# A nanobody against a phage HAD-like domain

The binder covers a patch of loop and helix where two tryptophans, a tyrosine and a lysine lie close together, with acidic residues nearby. This surface belongs to a HAD-like domain containing protein from an uncultured Caudovirales phage.

Target sequence: MKLSFDFDGTLSRIDVQEYAKSLVESGHEVWIITSRYSAEAGMEKGWPWIEQQNLAVFSVAEECGILTERIIFTNGEAKINWIKSQGFAFHLDDDVDELMKISEGQDPCRPVNVDHFEWKKTCNVR

Starting nanobody: QVQLVESGGGLVQAGGSLRLSCAASGSVLSNNTAGWYRQAPGKQRELVAAINEDDEINYADSVKGRFTLSRDNAKNTVYLQMNSLKPEDTAVYYCNVDYGRDYWGQGTQVTVSS

Predicted complex (target, then binder):
């Protein structure tokens, strides 16, 4: 399956990292889609600290086995713009507004709220 | 929804001072990247100063030493103190916050006369 995870409030949590790592080890295609700015876009905006701050994203990706080319920085744009028609089965996030946009977007991708206490059962990965 | 309201703009003589304020609905300015940008007629919008969640500040070279960015977390407000103003500082000044996406104020006019 192809899945995407938010970073802040989602993969930044150890329990979510353990789940993402297990998906990668089982042969699933795992992506990070974050509203963070890329280092290049941050520099253009006048935010030179973004490169250093984003090291946490790359460190977690490496620990989970997520390929660097599977990390998307939306530069503050809505995540549905990057999910729509891309074959994602699930998107995992803590941001209710992002999850609602996915649900309303008429895309097969199923939004999963990682703050729901049974979120792993909602994510029906075969 | 985040609303940003700028104030403190106006007309001032060269060498003078102004203090811009940006107040936000909710507590979005205290733990996020926020700052000021400006746009003069016929020019692209440019950075003036930005502050991140760790209180690290970046200034445009053209304003370093003259402008001071600060944040008051209790008031959910960001300030730009502008000293030694020059005619080249004439622009519309916009407040910006990165809170999951970019939010912008409507802008406040600063006019520096020679």
């Amino acid at each position: 399956m192809k899945l995407s995870f938010d970073f802040d409030g989602t993969l930044s949590r150890i329990d979510v990292q353990e789940y993402a790592k297990s998906l990668v080890e089982s042969g699933h295609e795992v992506w990070i889609i974050t509203s963070r700015y890329s280092a290049e876009a941050g520099m253009e905006k006048g935010w030179p600290w973004i490169e250093q701050q984003n090291l946490a994203v790359f460190s977690v990706a490496e620990e989970c086995g997520i390929l660097t080319e599977r990390i998307i920085f939306t530069n503050g744009e809505a995540k549905i713009n990057w999910i729509k028609s891309q074959g994602f089965a699930f998107h995992l996030d803590d941001d209710v507004d992002e999850l609602m946009k996915i649900s309303e977007g008429q895309d097969p991708c199923r939004p999963v709220n990682v703050d729901h206490f049974e979120w792993k059962k909602t994510c029906n990965v075969r | 929804q985040v609303q940003l309201v700028e104030s403190g703009g106006g007309l001032v003589q060269a060498g003078g001072s102004l203090r811009l304020s940006c107040a936000a609905s909710g507590s979005v300015l205290s733990n996020n990247t926020a700052g000021w940008y400006r746009q003069a007629p016929g020019k692209q919008r440019e950075l003036v100063a930005a502050i991140n969640e760790d209180d690290e500040i970046n200034y445009a070279d053209s304003v370093k030493g003259r402008f001071t960015l600060s944040r008051d977390n209790a008031k959910n407000t960001v300030y730009l103190q502008m000293n030694s103003l020059k005619p080249e500082d004439t622009a519309v000044y916009y407040c910006n916050v990165d809170y999951g996406r970019d939010y912008w104020g409507q802008g406040t006019q600063v006019t520096v006369s020679s």

Every structure and every effect on binding here is computed by a predictive model rather than measured. Numbering is sequential along each chain, with no antibody scheme.

At the start, binder A50, N52 and N58 in CDR2 gather around target W49, and N58 also touches target P48 and hydrogen-bonds to the backbone of target G46. Binder T33 and D98 rest against target W47. In the framework, binder L47 meets target G46, while binder Y37 hydrogen-bonds to target W47 and the backbone of target K45. In CDR3, binder D102 forms a salt bridge with that lysine and a hydrogen bond with the target's own Y37.

## 1. E53H/N58F/G100L/R101L

Against the running best, the starting nanobody, E53H/N58F/G100L/R101L likely loses heavily on predicted binding. The mutant cannot be placed reliably on the target. Three of the replaced residues only graze the surface, but binder N58 bonds to the backbone of target G46, which a phenylalanine side chain cannot do. That makes N58F a plausible contributor.

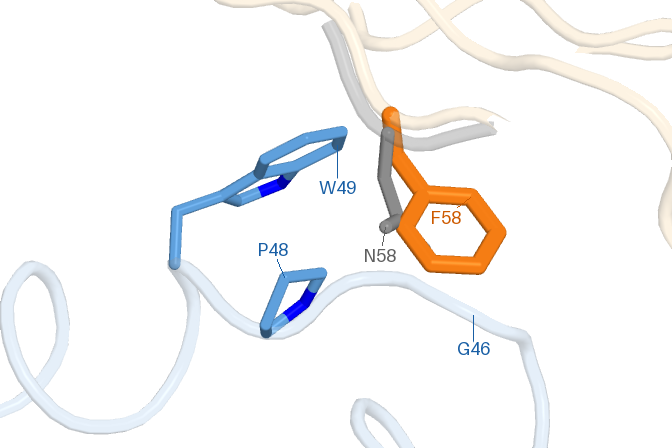
N58F laid onto the earlier pose, with the old side chain gray, the new one orange, and target G46, P48 and W49 blue. Here and below, any dashes link polar atoms that lie close in one sampled model; the text goes by what most predictions agree on, which may be fewer bonds.

## 2. N96S

Predicted binding by the N96S mutant resembles that of the running best. Binder N96 only brushes target K45 and W47, and the shorter serine makes no lasting contact. Binder Y37 also stops packing against target K45, at no evident cost. The substitution is not kept.

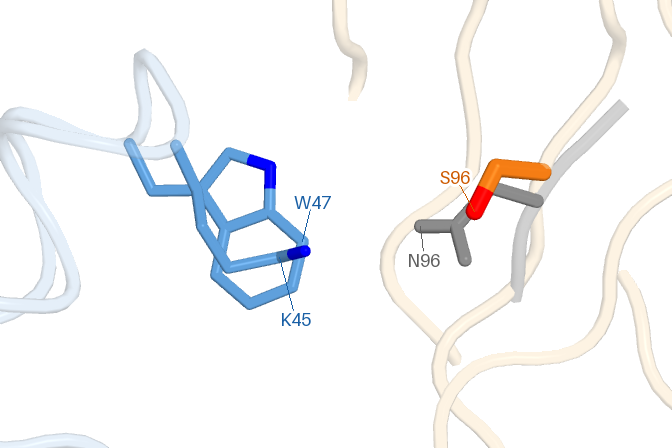
N96S beside target K45 and W47.

## 3. N52G

Were the binder to take on N52G, the expected result would be a large loss of binding. Binder N52 lies against target W49, and with glycine no dependable pose emerges. Removing the side chain probably gives up that packing and may loosen CDR2. Even a polar residue can offer useful surface to an aromatic ring.

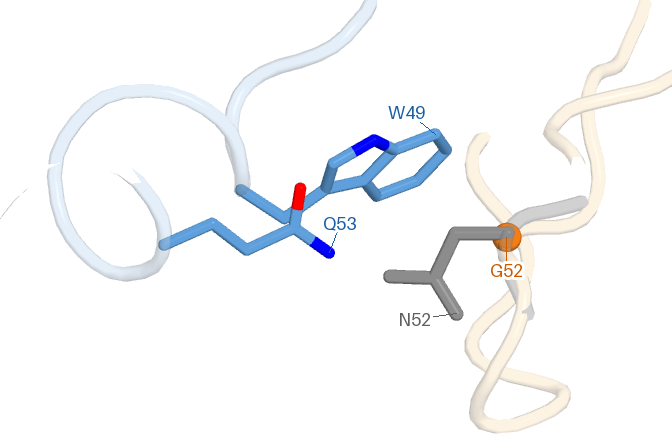
N52G laid onto the earlier pose, near target W49 and Q53.

## 4. T33P/N58Y/G100D

Against the running best, T33P/N58Y/G100D is predicted to lose by a wide margin, and its placement is uncertain. Tyrosine replaces the amide that bonds to target G46, proline constrains the binder backbone beside target W47, and aspartate adds charge near target S35. Any of these could contribute.

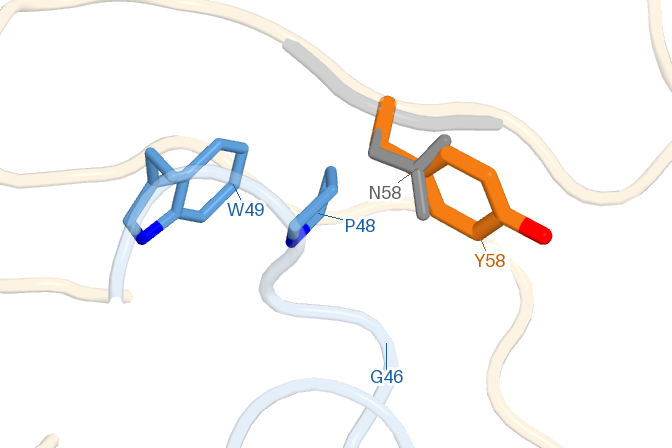
N58Y on the earlier pose, with target G46, P48 and W49.

## 5. L29K/N31I/D98F

Modelled binding by the L29K/N31I/D98F mutant far surpasses that of the running best. Binder D98 packs only against target W47, whereas F98 also reaches target S35 and Y37. An aromatic ring plausibly suits this aromatic corner better than a carboxylate, which is costly to shield from water.

Binder K29 and I31 make no persistent contact, though their share cannot be separated out. Elsewhere, binder E56 gains packing with target W49, and binder D102 with target Y37. All three substitutions carry forward.

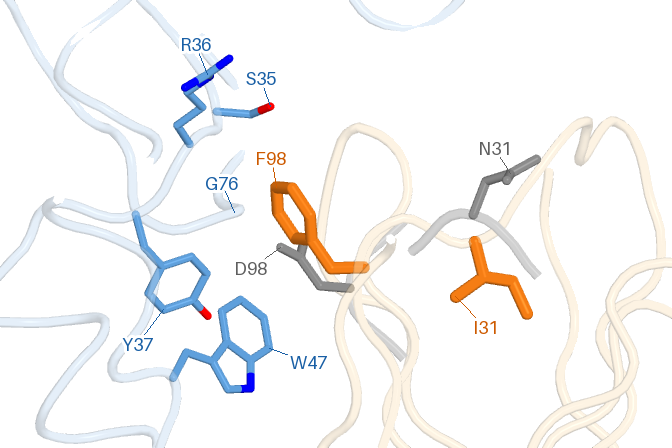
D98F and N31I, with target S35, Y37, W47 and G76.

## 6. N58Y/N96H/F98Y/D102I

Adopting N58Y/N96H/F98Y/D102I would bring a steep drop in predicted binding, with no clear pose. In the running best, binder N96 hydrogen-bonds to target K45, binder D102 holds target K45 and Y37, and binder N58 bonds to target G46. Disturbing these polar links together may be the cause, since isoleucine can replace neither of aspartate's bonds.

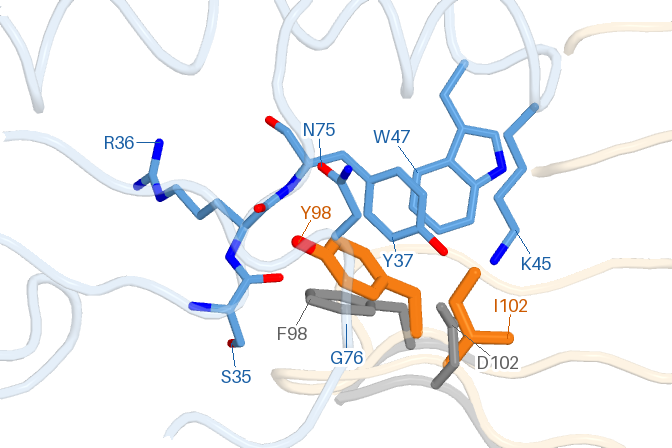
F98Y and D102I on the earlier pose, among target Y37, K45 and W47.

## 7. N52F/E56I/I57K/N58F

Set against the running best, N52F/E56I/I57K/N58F likely loses much of the modelled binding. No trustworthy complex results. All four CDR2 positions border target W49, although binder I57 only skims it. Hydrophobic residues might seem natural partners for tryptophan, but two new rings may crowd it, and the amide that bonds to target G46 is gone.

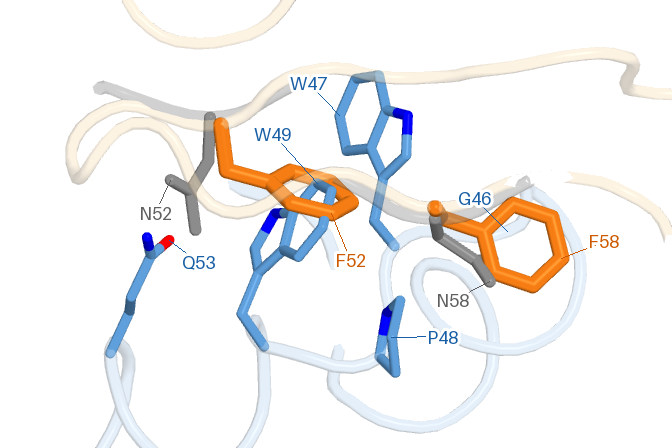
N58F and N52F on the earlier pose, around target G46, P48 and W49.

## 8. I51G/F98S/R101G/D102S

Computed binding by the I51G/F98S/R101G/D102S mutant trails far behind the running best, and its pose is unresolved. Every side chain shrinks. The binder gives up the F98 ring and the charges that pair its R101 with target D97 and its D102 with target K45. Two new glycines may also make it more flexible.

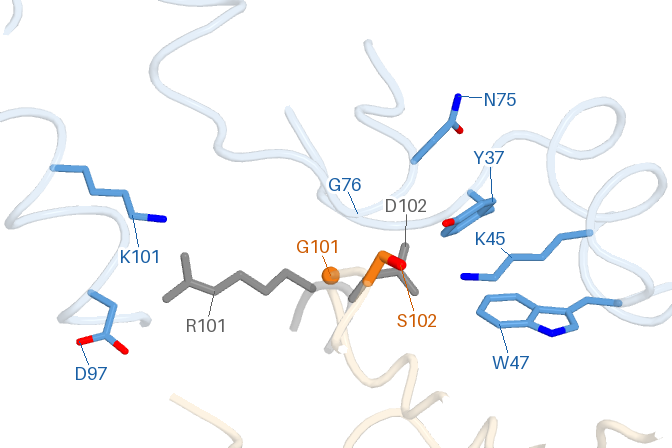
D102S and R101G on the earlier pose, with target Y37, K45, G76 and D97.

## 9. R101N

Were the binder to take on R101N, essentially no change in binding would be expected. Binder R101 packs against target G76 and pairs with target D97, but also sits near the positive target K101. Asparagine merely grazes target G76 and E98. Lost attraction and relieved repulsion may roughly cancel. The binder keeps R101.

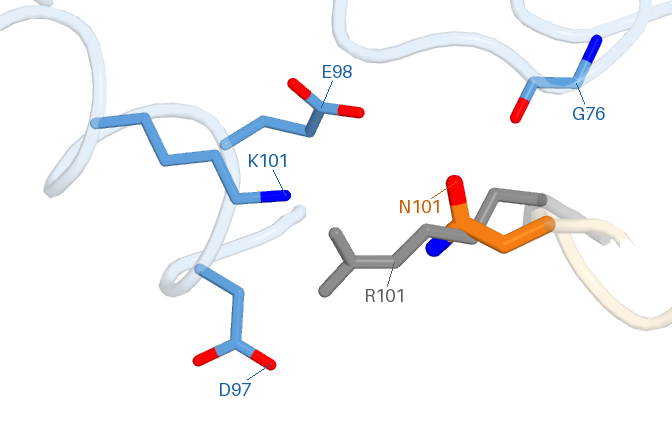
R101N near target G76, D97, E98 and K101.

## 10. N52E/N58D/F98A/D102K

Against the running best, N52E/N58D/F98A/D102K loses badly on predicted binding. Without a reliable pose, the old contacts are the only guide. D102K puts a positive charge where the binder faces target K45, F98A strips away aromatic packing, and two new carboxylates would flank target W49.

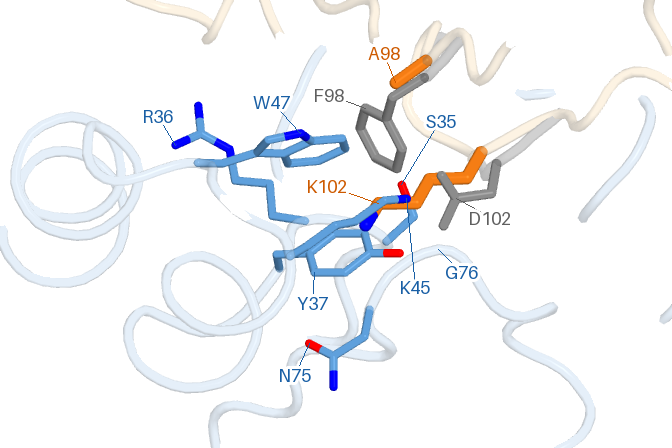
D102K and F98A on the earlier pose, beside target Y37, K45 and W47.

## 11. T33Y/N52P/E53D/N96I

Predicted binding by the T33Y/N52P/E53D/N96I mutant falls short of the running best. The nanobody sits differently, with its Y33 against target W49, whereas its T33 meets target W47. Binder P52 still touches target W49, binder D53 stays free, and binder I96 loses the hydrogen bond to target K45. The bulkier tyrosine may encourage the shift, but it is not tested alone.

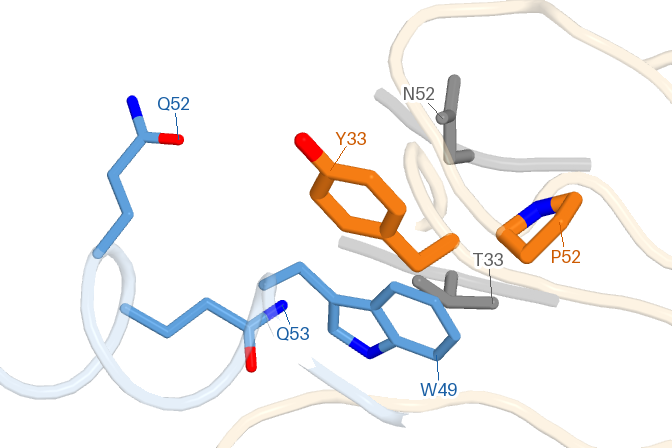
T33Y and N52P near target W49, Q52 and Q53, with the old binder laid onto the new pose.

## 12. G100R

Giving the binder G100R would improve its predicted binding. The backbone hydrogen bond to target S35 survives, while the new side chain forms salt bridges with target D94 and D95 and packs against the latter. Arginine seems to supply the reach and charge to use an acidic patch that glycine leaves untouched. This mutant becomes the running best.

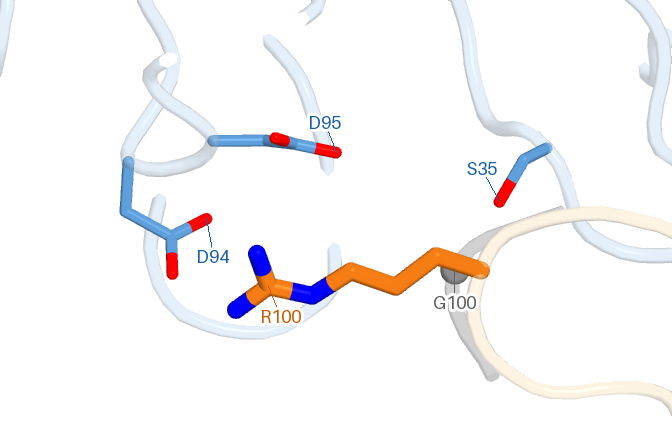
G100R with target S35, D94 and D95.

## 13. S30G/A34M/E53D/Y99D

Against the running best, S30G/A34M/E53D/Y99D likely wins on computed binding. Direct contacts do not explain why: binder position 53 skims target Q53 before and after, and the other three have no stable partner. Binder N32 gains a hydrogen bond to target Q53, while binder N96 and W104 let go of target K45, suggesting that the loops resettle. All four substitutions carry forward.

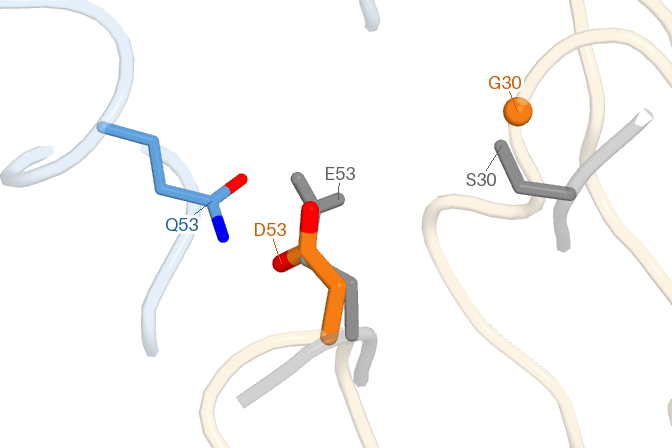
E53D and S30G, with target Q53.

## 14. N52Q/N58Y/F98I/D102E

Modelled binding by the N52Q/N58Y/F98I/D102E mutant falls far below that of the running best, with no convincing pose. N52Q and D102E preserve chemistry but add length, which may spoil the fit at target W49 and K45. The binder also loses its N58 amide and F98 ring, so the cause remains open.

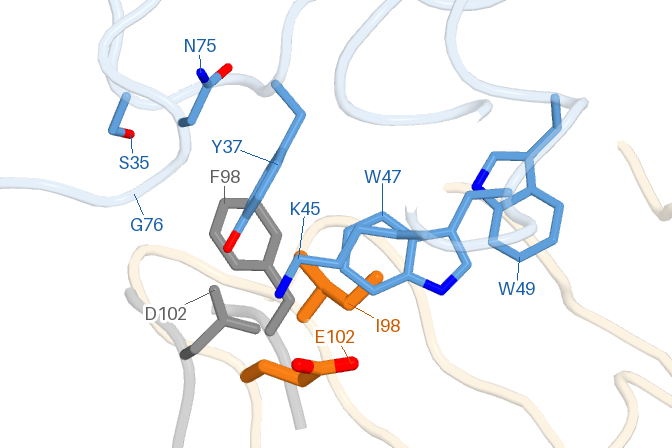
F98I and D102E among target Y37, K45, W47 and G76.

## 15. A50Q/N58H/R100K

Were the binder to take on A50Q/N58H/R100K, a severe loss of binding would be expected. Its position on the target becomes uncertain. Glutamine may be too large for alanine's place against target W49, and histidine may miss the bond to target G46. Lysine at least retains the charge that pairs with target D95.

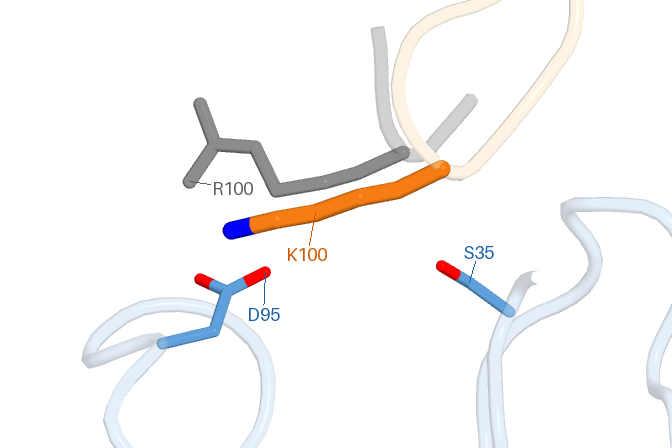
R100K on the earlier pose, near target S35 and D95.

## 16. N32S/N58K/R101Y/D102N

Compared with the running best, N32S/N58K/R101Y/D102N is predicted to lose heavily, and no firm pose appears. It removes the charges that link binder R101, by now, to target D95 and E98, and binder D102 to target K45. The hydrogen bonds to target Q53 and G46 are also at risk, so several losses may add up.

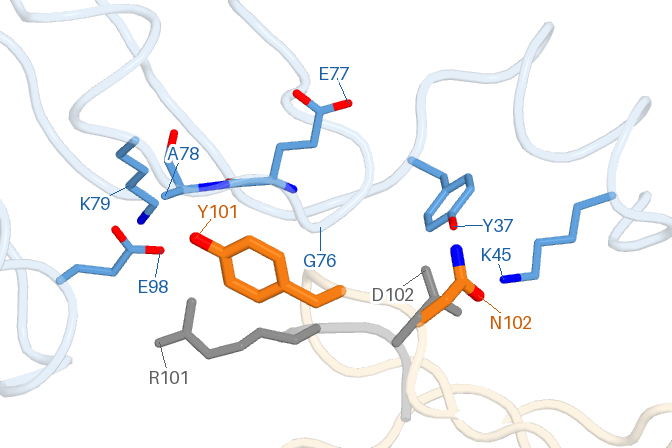
R101Y and D102N on the earlier pose, with target Y37, K45 and E98.

## 17. F98K

Computed binding by the F98K mutant trails that of the running best. Lysine still lies along target Y37 and W47 but no longer packs against target G76. Binder N32 loses its bond to target Q53, and binder D102 its packing with target Y37. New contacts elsewhere, with target K45 and A78, do not compensate. A flat, neutral ring apparently fills this site better than a flexible, charged chain.

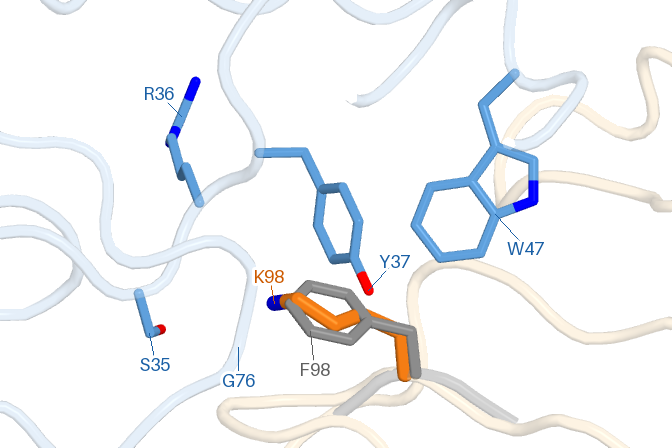
F98K beside target Y37, W47 and G76.

## 18. D53E/F98D/R100N

Taking on D53E/F98D/R100N would weaken predicted binding. Binder D98 packs only against target W47, binder N100 has a backbone bond to target S35 but no salt bridge, and binder E53 has no lasting partner. Binder K29 picks up target D95 and D97, which is apparently not enough. The result agrees with the single substitutions at binder positions 98 and 100.

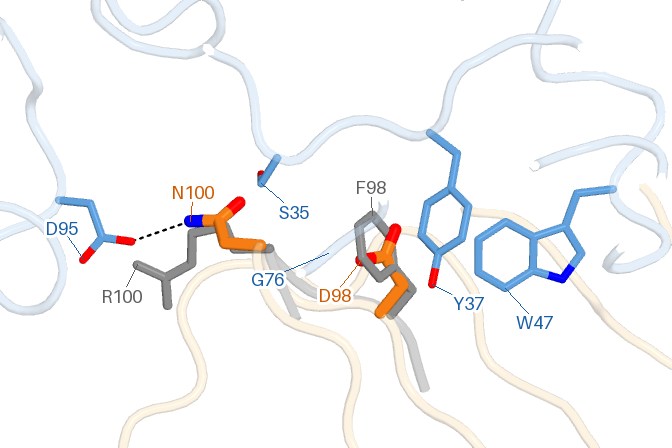
R100N and F98D, with target S35, Y37, W47 and D95.

## 19. A50F/D53E/R100E

Against the running best, A50F/D53E/R100E likely suffers a large loss of modelled binding, and it cannot be positioned with confidence. Glutamate at binder position 100 would probably repel target D95, while phenylalanine at binder position 50 may collide with target W49.

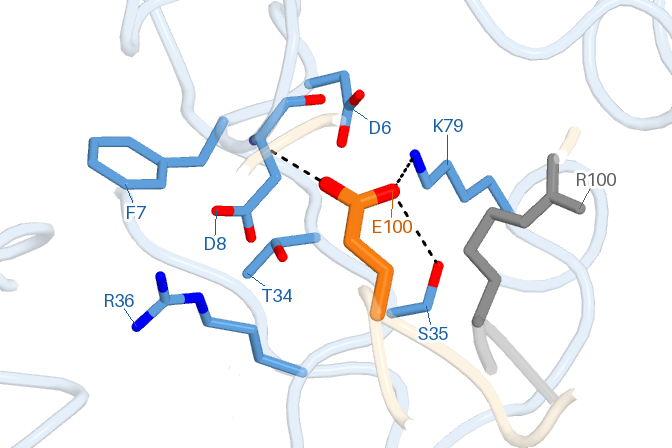
R100E on the earlier pose, near target D6, D8, S35 and K79.

## What the predictions favor

The overall best is mutant 13, which carries L29K/S30G/N31I/A34M/E53D/D98F/Y99D/G100R. Its modelled interface is confident, and its predicted binding is far better than the start's.

Final sequence: QVQLVESGGGLVQAGGSLRLSCAASGSVKGINTMGWYRQAPGKQRELVAAINDDDEINYADSVKGRFTLSRDNAKNTVYLQMNSLKPEDTAVYYCNVFDRRDYWGQGTQVTVSS

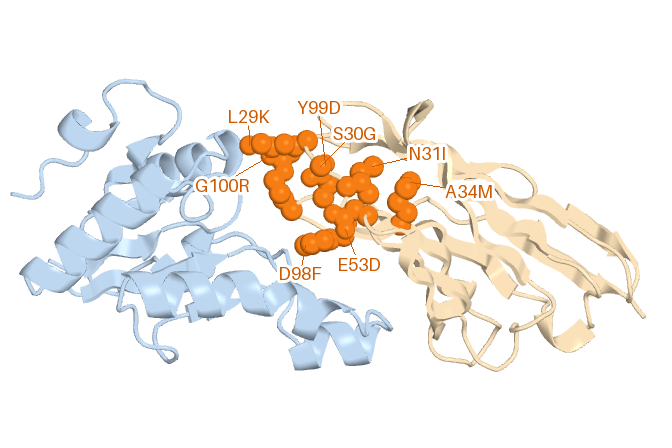
The final complex, with the target pale blue, the binder pale orange, and side chains that differ from the start as orange spheres.

Around target W49, the predictions favor compact CDR2 residues: binder A50, N52 and N58, the last also bonding to the target backbone. Only N52 is tested alone, but every mutant that alters A50 or N58 fares far worse. Binder T33, Y37 and L47 cover target K45 to W47, though the two framework residues are never varied.

In CDR3, they favor phenylalanine at binder position 98, against target Y37 and W47, and arginine at binder position 100, facing target D95. They also favor keeping binder D102, which links target Y37 and K45, although that evidence comes only from combined substitutions. Binder K29 and N32 add polar contacts with target D94 and Q53 in the final model. Binder positions 96 and 101 each tolerate a smaller polar residue where tested, so not every salt bridge brings a net gain.

The changes to avoid, by these predictions, are glycine at binder position 52 and charge at 98, and probably also bulk at 50 or 58, an acid at 100, and loss of the aspartate at 102.